User: The target is precorrin-2 dehydrogenase from Methanobacteriales: MAWIPIFLNVTGKKIFVLGSGEVARRRAKKFIKAGAEVILGSNKSLRNFNTKPLHEMEKWIKWADIVIVATPDKYLNEKATKLAKNKLVNRADDLIKGNIAIPSVFSINDIQISIFTKGKSPLMAKYLKEKIKSCINEEDVLNVELQNYARKKIKNLFNDHRERKKILYKLFNDKKIKEYLKDGNLEKAKNYVDKLLQR

The starting binder is a nanobody: EVQLVESGGGLVQPGRSLTLSCAASGFTVRKSNTGWYRQAPGKQRELVAAIFIDNIEYIDSVRGRFTISRDNAKNSIYLQMNSLRPEDTALYYCARSRFVSTWVENVNYWGQGTQVTVSS

A model of the two together, with the target as the first chain:
């Protein structure tokens, strides 16, 4: 069994979540916030969710692009997985019974970080995620936006991709740019980039 | 010369509200990792809430009761504290970290603190 990490754009995708517990609700909320169309399968009435009864489960599994199976009922989970045999299926109870994983994600502005331990250690995934956050500076986060700004300007000024790459690395190592970004002065850093490029 | 100056602390009854303010100078709050931490008597300092650009973090015990916010024009951050409980009694600090992490040991700049006491 081989896992390849991907980032999936779920905006406008159809997500069916089987379950009404904390895991089901948390995953449903994440997909809703990402702009997906989400239906929960449960016989319980849940505020703030589009809930459909379990006897309609096959209909909504067919409707879905992605199926999330998150109930404590092992028999129901297996039934839903069989109905979703040609779909992307996440099994909250057992990773290997599905074909997609939803590891925890931390987002830092335009940066997303996810650590996948193949389900072996949620504790270590959480710890390593926090350890990585302790190594990322404010200026690193801002430098993503500055580098994007510079790349767009350089594309219009230089035809040679090797020369463009050299310039981006020079900007990355520039001491004055680093100081502007440490102070949160992204606009001053952009202006300084403009001055450097007109030389 | 980063400076962080807190205000708005006081003595309040349980269930009431307070708003803490922090005026920042020497850096721009809009693009900086800032937040509120608290230290109860005999306990270690802990995160309450942090804001970095559009990312907001709360500890579980205050989620839904406290709201962190930012006013970029005034270069200030705020903590709206609703439904206050005796366990919220602490010295509250405005802070800035140079890292994305909100761990206390990664905080680089602290204010002097403002006391919040929740007592009947």
């Amino acid at each position: 069994m081989a896992w390849i990490p991907i980032f999936l754009n779920v905006t406008g995708k159809k997500i069916f979540v089987l379950g009404s517990g904390e895991v089901a609700r948390r995953r449903a909320k994440k997909f809703i916030k990402a702009g997906a169309e989400v239906i929960l399968g449960s016989n319980k009435s849940l505020r703030n969710f589009n809930t459909k009864p379990l006897h309609e489960m096959e209909k909504w599994i067919k409707w879905a692009d992605i199926v999330i199976v998150a109930t404590p009922d092992k028999y129901l989970n297996e039934k839903a997985t069989k109905l979703a045999k040609n779909k992307l299926v996440n099994r909250a109870d057992d990773l290997i019974k599905g074909n997609i994983a939803i590891p925890s994600v931390f987002s830092i502005n335009d940066i997303q970080i996810s650590i996948f331990t193949k389900g072996k250690s949620p504790l270590m995934a959480k710890y390593l995620k926090e350890k990585i956050k302790s190594c990322i500076n404010e200026e690193d986060v801002l430098n993503v936006e500055l580098q994007n700004y510079a790349r767009k300007k350089i594309k219009n000024l230089f035809n040679d991709h090797r020369e463009r790459k050299k310039i981006l690395y020079k900007l990355f190592n520039d001491k004055k740019i680093k100081e502007y970004l440490k102070d949160g002065n992204l606009e001053k850093a952009k202006n300084y980039v403009d001055k450097l490029l007109q030389r | 010369e980063v400076q962080l100056v807190e205000s708005g602390g006081g003595l309040v009854q349980p269930g009431r509200s307070l708003t803490l303010s922090c005026a920042a100078s020497g850096f721009t709050v809009r693009k900086s990792n800032t937040g509120w931490y608290r230290q109860a008597p005999g306990k270690q300092r802990e995160l309450v809430a942090a804001i970095f650009i559009d990312n907001i973090e709360y500890i579980d015990s205050v989620r839904g009761r406290f709201t962190i916010s930012r006013d970029n024009a005034k270069n200030s951050i705020y903590l709206q504290m609703n439904s206050l409980r005796p366990e919220d009694t602490a010295l509250y600090y405005c802070a800035r970290s140079r890292f994305v992490s909100t761990w206390v040991e990664n905080v680089n700049y602290w204010g002097q603190g403002t006391q919040v006491t929740v007592s009947s």

Where do they meet?

Advisor: The site spans helical target residues between E130 and L142, a strand and loop at S107 to N109, and the stretch from K182 to L186. All three binder CDR loops take part. Numbering is sequential along each chain, not an antibody scheme. Every structure and outcome here is predicted rather than measured.

User: Each round builds on the best design so far. Does the S97D variant still hold onto the target as well as before?

Advisor: No, it is predicted to hold on less well. S97 in CDR3 only grazes target E138, and with aspartate the binder cannot be placed reliably. Repulsion between the two acids is a possible cause.

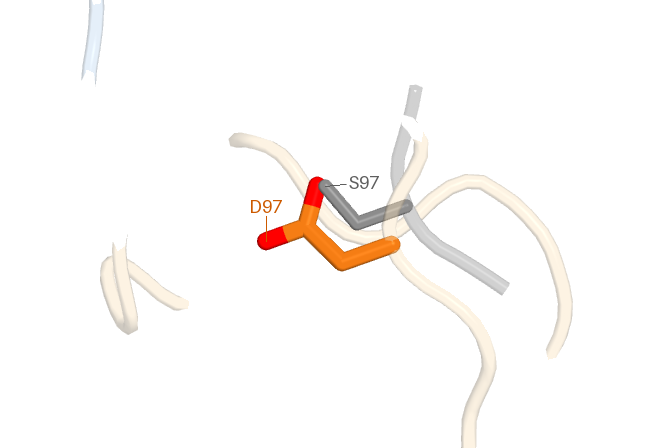
S97D, with the old side chain gray and the new one orange; target residues, blue in close-ups, are too distant to appear here. Each close-up shows one of several predicted models, with close polar atoms joined by dashes; the discussion ignores those that don't recur across predictions.

User: What happens when the binder carries R96S+R98K?

Advisor: Predicted binding deteriorates. These CDR3 arginines form salt bridges, R96 with target E138 and R98 with E139, and the variant has no dependable pose. Serine loses the charge and lysine offers fewer hydrogen bonds, but their effects cannot be separated here.

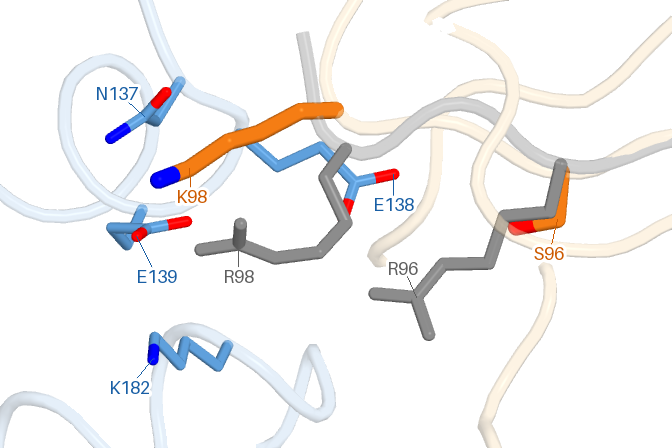
R96S+R98K laid onto the earlier pose, near target E138, E139 and K182.

User: What would you anticipate from W103R?

Advisor: A large predicted improvement, so it is carried forward. W103 in CDR3 rests against target E130 and S134, whereas arginine hardly reaches E130. Elsewhere, binder T28 gains a hydrogen bond to target N185, and binder F99 meets target C135. Removing the bulky ring may let the loops settle better.

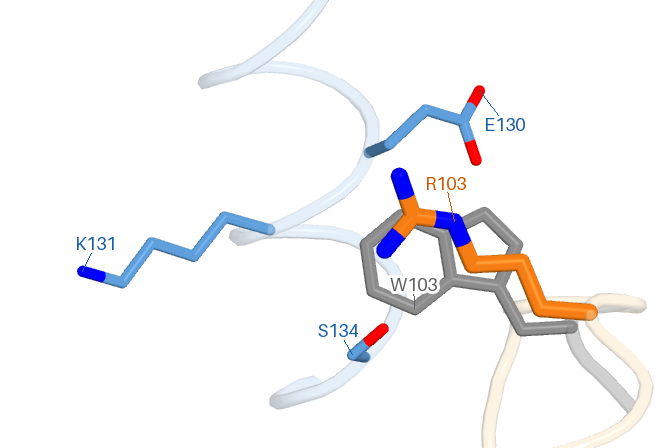
W103R beside target E130, K131 and S134.

User: Suppose F52L is present. Is this a poorer binder?

Advisor: Yes, a much poorer one in the prediction. F52 in CDR2 lies against target I108, E138 and V141, and leucine leaves the placement uncertain. This partly hydrophobic patch may need the broader, flat ring.

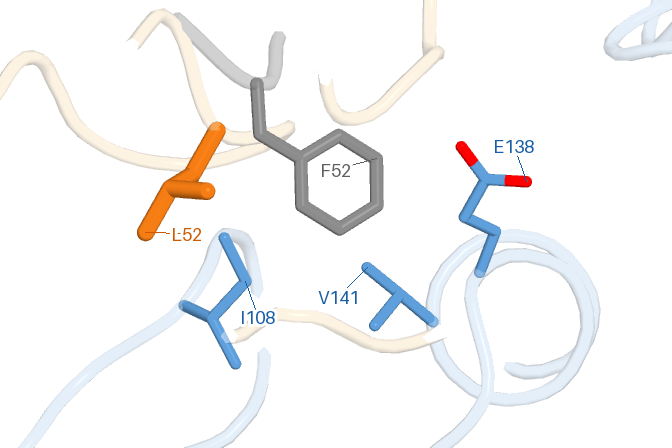
F52L laid onto the earlier pose, near target I108, E138 and V141.

User: Does F52L+F99Y hold on as well as the best design so far?

Advisor: No, it is expected to hold on far less well. Tyrosine adds a hydroxyl where F99 in CDR3 touches target S134, C135 and N137, and no clear pose emerges. F52L alone already causes a large decline, so the tyrosine's effect is unknown.

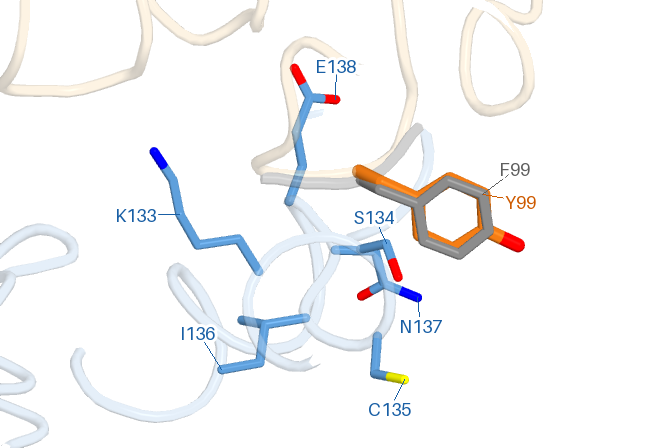
F99Y beside target S134, C135 and N137.

User: What happens to binding with R103Y?

Advisor: It is predicted to deteriorate. Tyrosine leans on target E130, which arginine only brushes, while binder V100 loses its backbone hydrogen bond with target K133. As with tryptophan, a ring here may hinder the seating of CDR3.

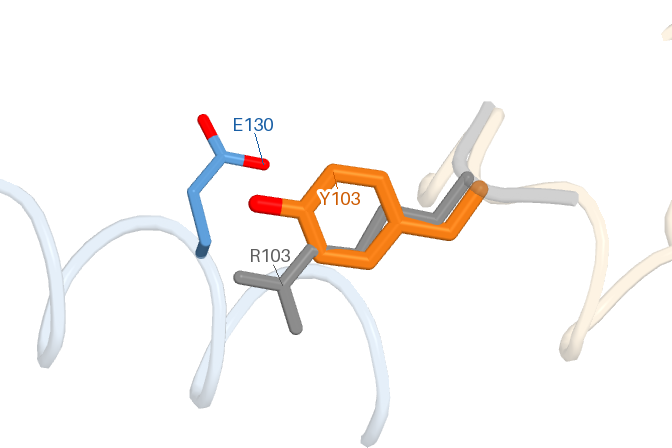
R103Y beside target E130.

User: What outcome would you expect from R98N+V100E?

Advisor: A steep predicted decline. R98 now pairs with both target E138 and E139, while V100 in CDR3 nestles against target I108, K133 and I136. The variant cannot be positioned with confidence. Losing the positive charge or pushing an acid among hydrophobic groups could each explain it.

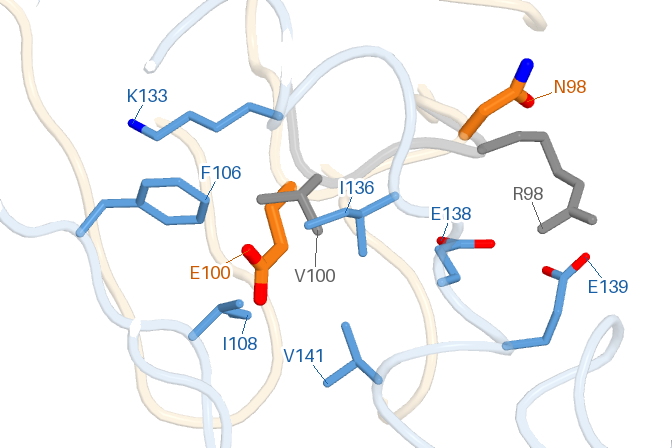
R98N+V100E laid onto the earlier pose, near target I108, I136, E138 and E139.

User: Would R98K alone make a poorer binder?

Advisor: Yes, it is computed to be far poorer. Lysine keeps the backbone hydrogen bond with target E138 but loses both salt bridges and the contact with target K182. Charge alone seems insufficient, perhaps because engaging both acids takes arginine's forked guanidinium group.

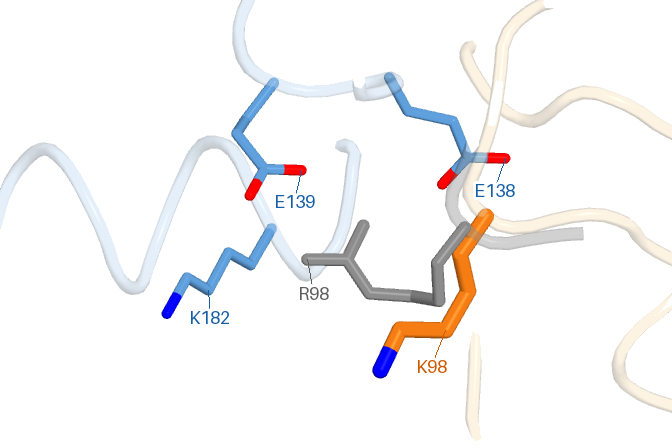
R98K beside target E138, E139 and K182.

User: Does the T28H+V100Y variant keep its hold?

Advisor: No, its predicted hold is much weaker. T28 in CDR1 contacts target D183, G184 and N185, and V100 sits against target I108 and I136. With both replaced, no reliable arrangement appears. Tyrosine may crowd the valine's niche, though histidine could also contribute.

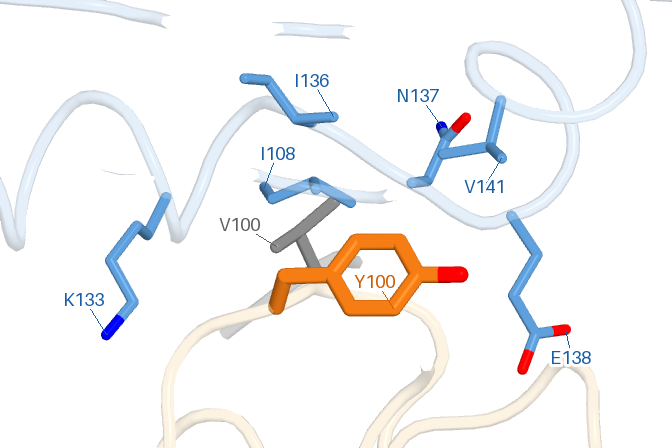
V100Y beside target I108, K133, I136 and V141.

User: How does binding respond to R98H?

Advisor: Modelled binding deteriorates sharply. Of arginine's contacts, only the backbone bond with target E138 survives, and binder T28 loses its hydrogen bond to target N185. Histidine, shorter and mostly neutral, is probably a poor partner for the acids.

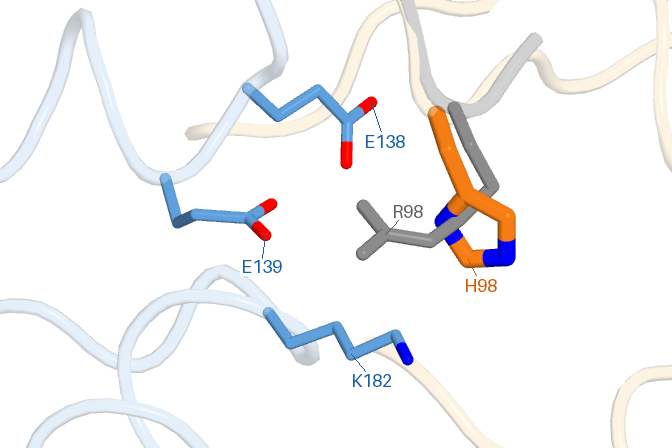
R98H beside target E138, E139 and K182.

User: And what would you anticipate from R98Q?

Advisor: A predicted decline. Glutamine keeps the backbone bond with target E138 but cannot form salt bridges, and binder V100 loses its backbone bond with target K133. The contacts do not explain why this costs less than lysine or histidine.

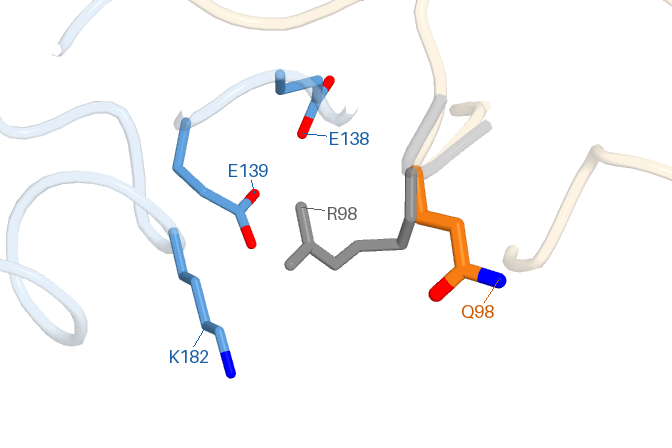
R98Q beside target E138, E139 and K182.

User: Suppose the binder has N33E+N55I. Is it poorer?

Advisor: Yes, it is predicted to be much poorer. N33 in CDR1 touches target E138, and N55 in CDR2 hydrogen-bonds to the backbone of target S107. The variant's pose is unresolved. Glutamate may repel E138 and isoleucine's side chain cannot hydrogen-bond, so either could be responsible.

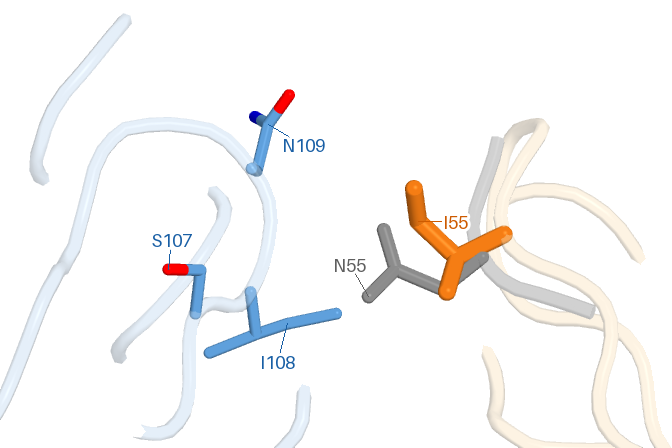
N55I laid onto the earlier pose, near target S107, I108 and N109.

User: Does S101Y hold on as well as before?

Advisor: No, far less well by prediction. S101 in CDR3 tucks against target K133 and S134, sharing a backbone hydrogen bond with K133. Tyrosine yields no trustworthy pose, possibly because so close an approach leaves little room for a ring.

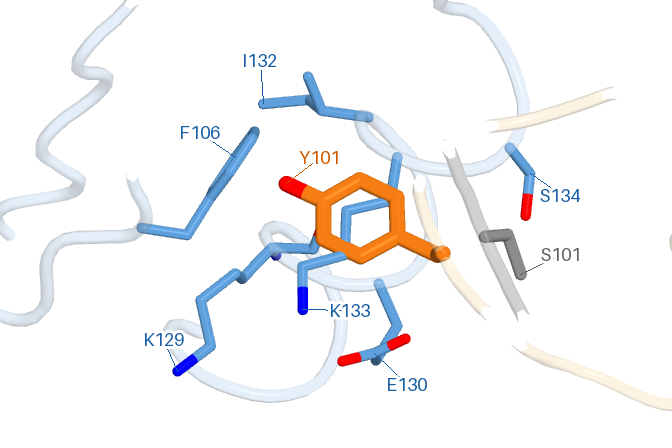
S101Y laid onto the earlier pose, near target E130, K133 and S134.

User: What happens with K31V+V100Q?

Advisor: Binding is expected to deteriorate greatly. K31 in CDR1 lies on target L142 and G184, V100 occupies the niche by target I108 and I136, and the variant's placement is doubtful. Polar glutamine may suit that niche badly, but neither substitution is tested alone.

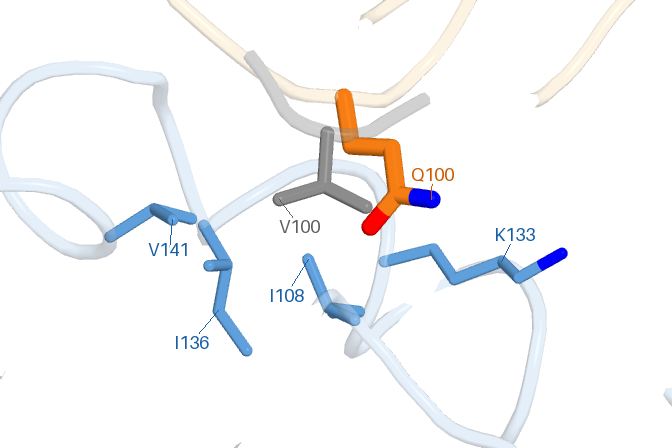
V100Q beside target I108, K133, I136 and V141.

User: What outcome would you anticipate for T28I?

Advisor: A predicted improvement, and it joins W103R in the best design so far. Isoleucine keeps the backbone bond with target D183 and the contact with G184, and trades the hydrogen bond to N185 for packing. The larger side chain may cover this target loop better.

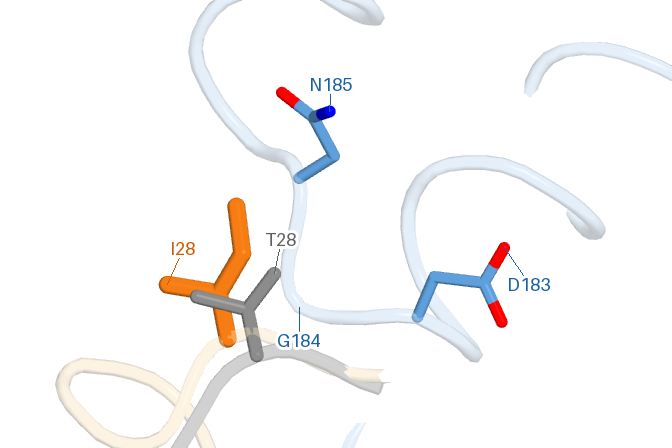
T28I beside target D183, G184 and N185.

User: Would adding K31N+F99Q make the binder poorer?

Advisor: No, it is predicted to be better, and both are kept. N31 gives up lysine's salt bridge with target E145, still touches L142 and G184, and gains a hydrogen bond to the G184 backbone. Q99 touches target S134 but loses the ring's contacts with C135 and N137. The new bond may help, though the gain belongs to the pair.

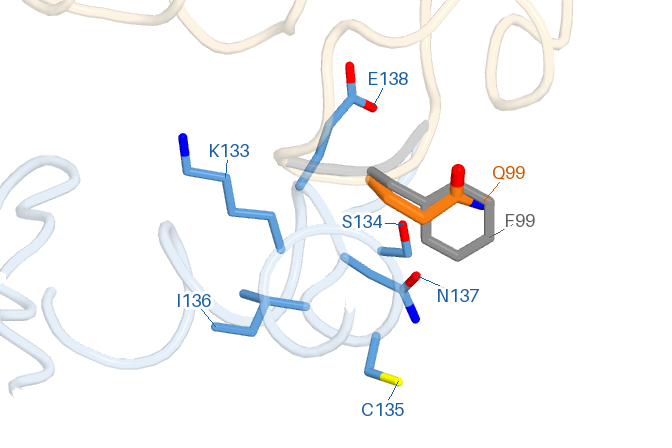
F99Q beside target S134, C135 and N137.

User: Does I28T+N55S hold on just as well?

Advisor: No, its computed hold is far weaker. Threonine restores the hydrogen bond to target N185 in place of packing. Serine scarcely reaches target N109, losing asparagine's bonds to the S107 and N109 backbone and its contact with I108. Threonine is already the less favored choice at 28, and the shorter serine plausibly adds to the cost.

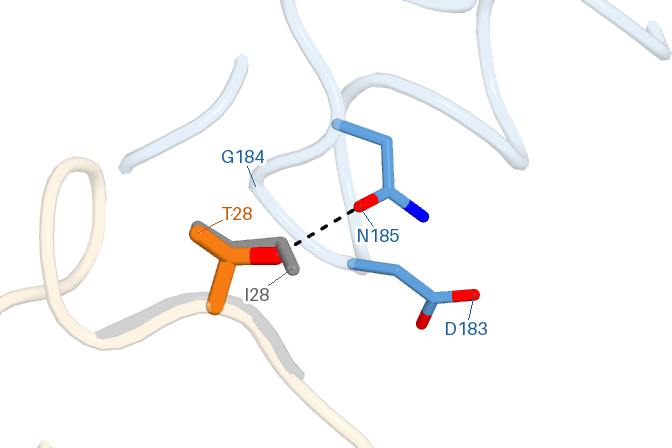
I28T beside target D183, G184 and N185.

User: What happens when the binder carries R96Q?

Advisor: Predicted binding deteriorates badly. The salt bridge with target E138 becomes a hydrogen bond, and the bond to the target K182 backbone disappears. Binder R98 also loses its bridge to E138, and binder N55 its bonds to target S107 and N109. Although binder Q99 gains contacts with target I136 and N137, R96 appears to steady the wider interface.

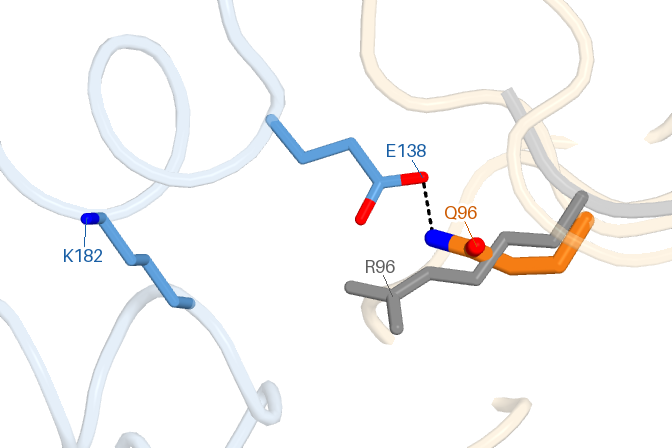
R96Q beside target E138 and K182.

User: Which design comes out best overall?

Advisor: The one with T28I+K31N+F99Q+W103R, which is predicted to bind far better than the start and has a confidently modelled interface: EVQLVESGGGLVQPGRSLTLSCAASGFIVRNSNTGWYRQAPGKQRELVAAIFIDNIEYIDSVRGRFTISRDNAKNSIYLQMNSLRPEDTALYYCARSRQVSTRVENVNYWGQGTQVTVSS

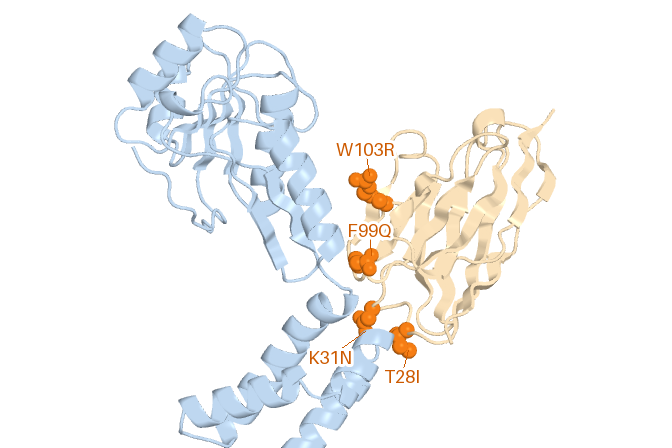
The final complex, with the target pale blue, the binder pale orange and the side chains that differ from the start as orange spheres.

User: So what does this target want from a binder?

Advisor: The predictions favor arginines at binder positions 96 and 98, facing target E138 and E139. They favor phenylalanine at 52 against target I108 and V141, and a small serine at 101, where CDR3 bonds to the target backbone. A compact hydrophobic V100 and a hydrogen-bonding N55 also seem important, though that evidence comes from paired substitutions.

Around this core, they prefer isoleucine at 28 on the target's D183 to N185 stretch, N31 together with Q99, and arginine over an aromatic ring at 103. They argue against replacing either central arginine, even with lysine at 98, putting acids near target E138, shrinking binder F52, or adding bulk at 101.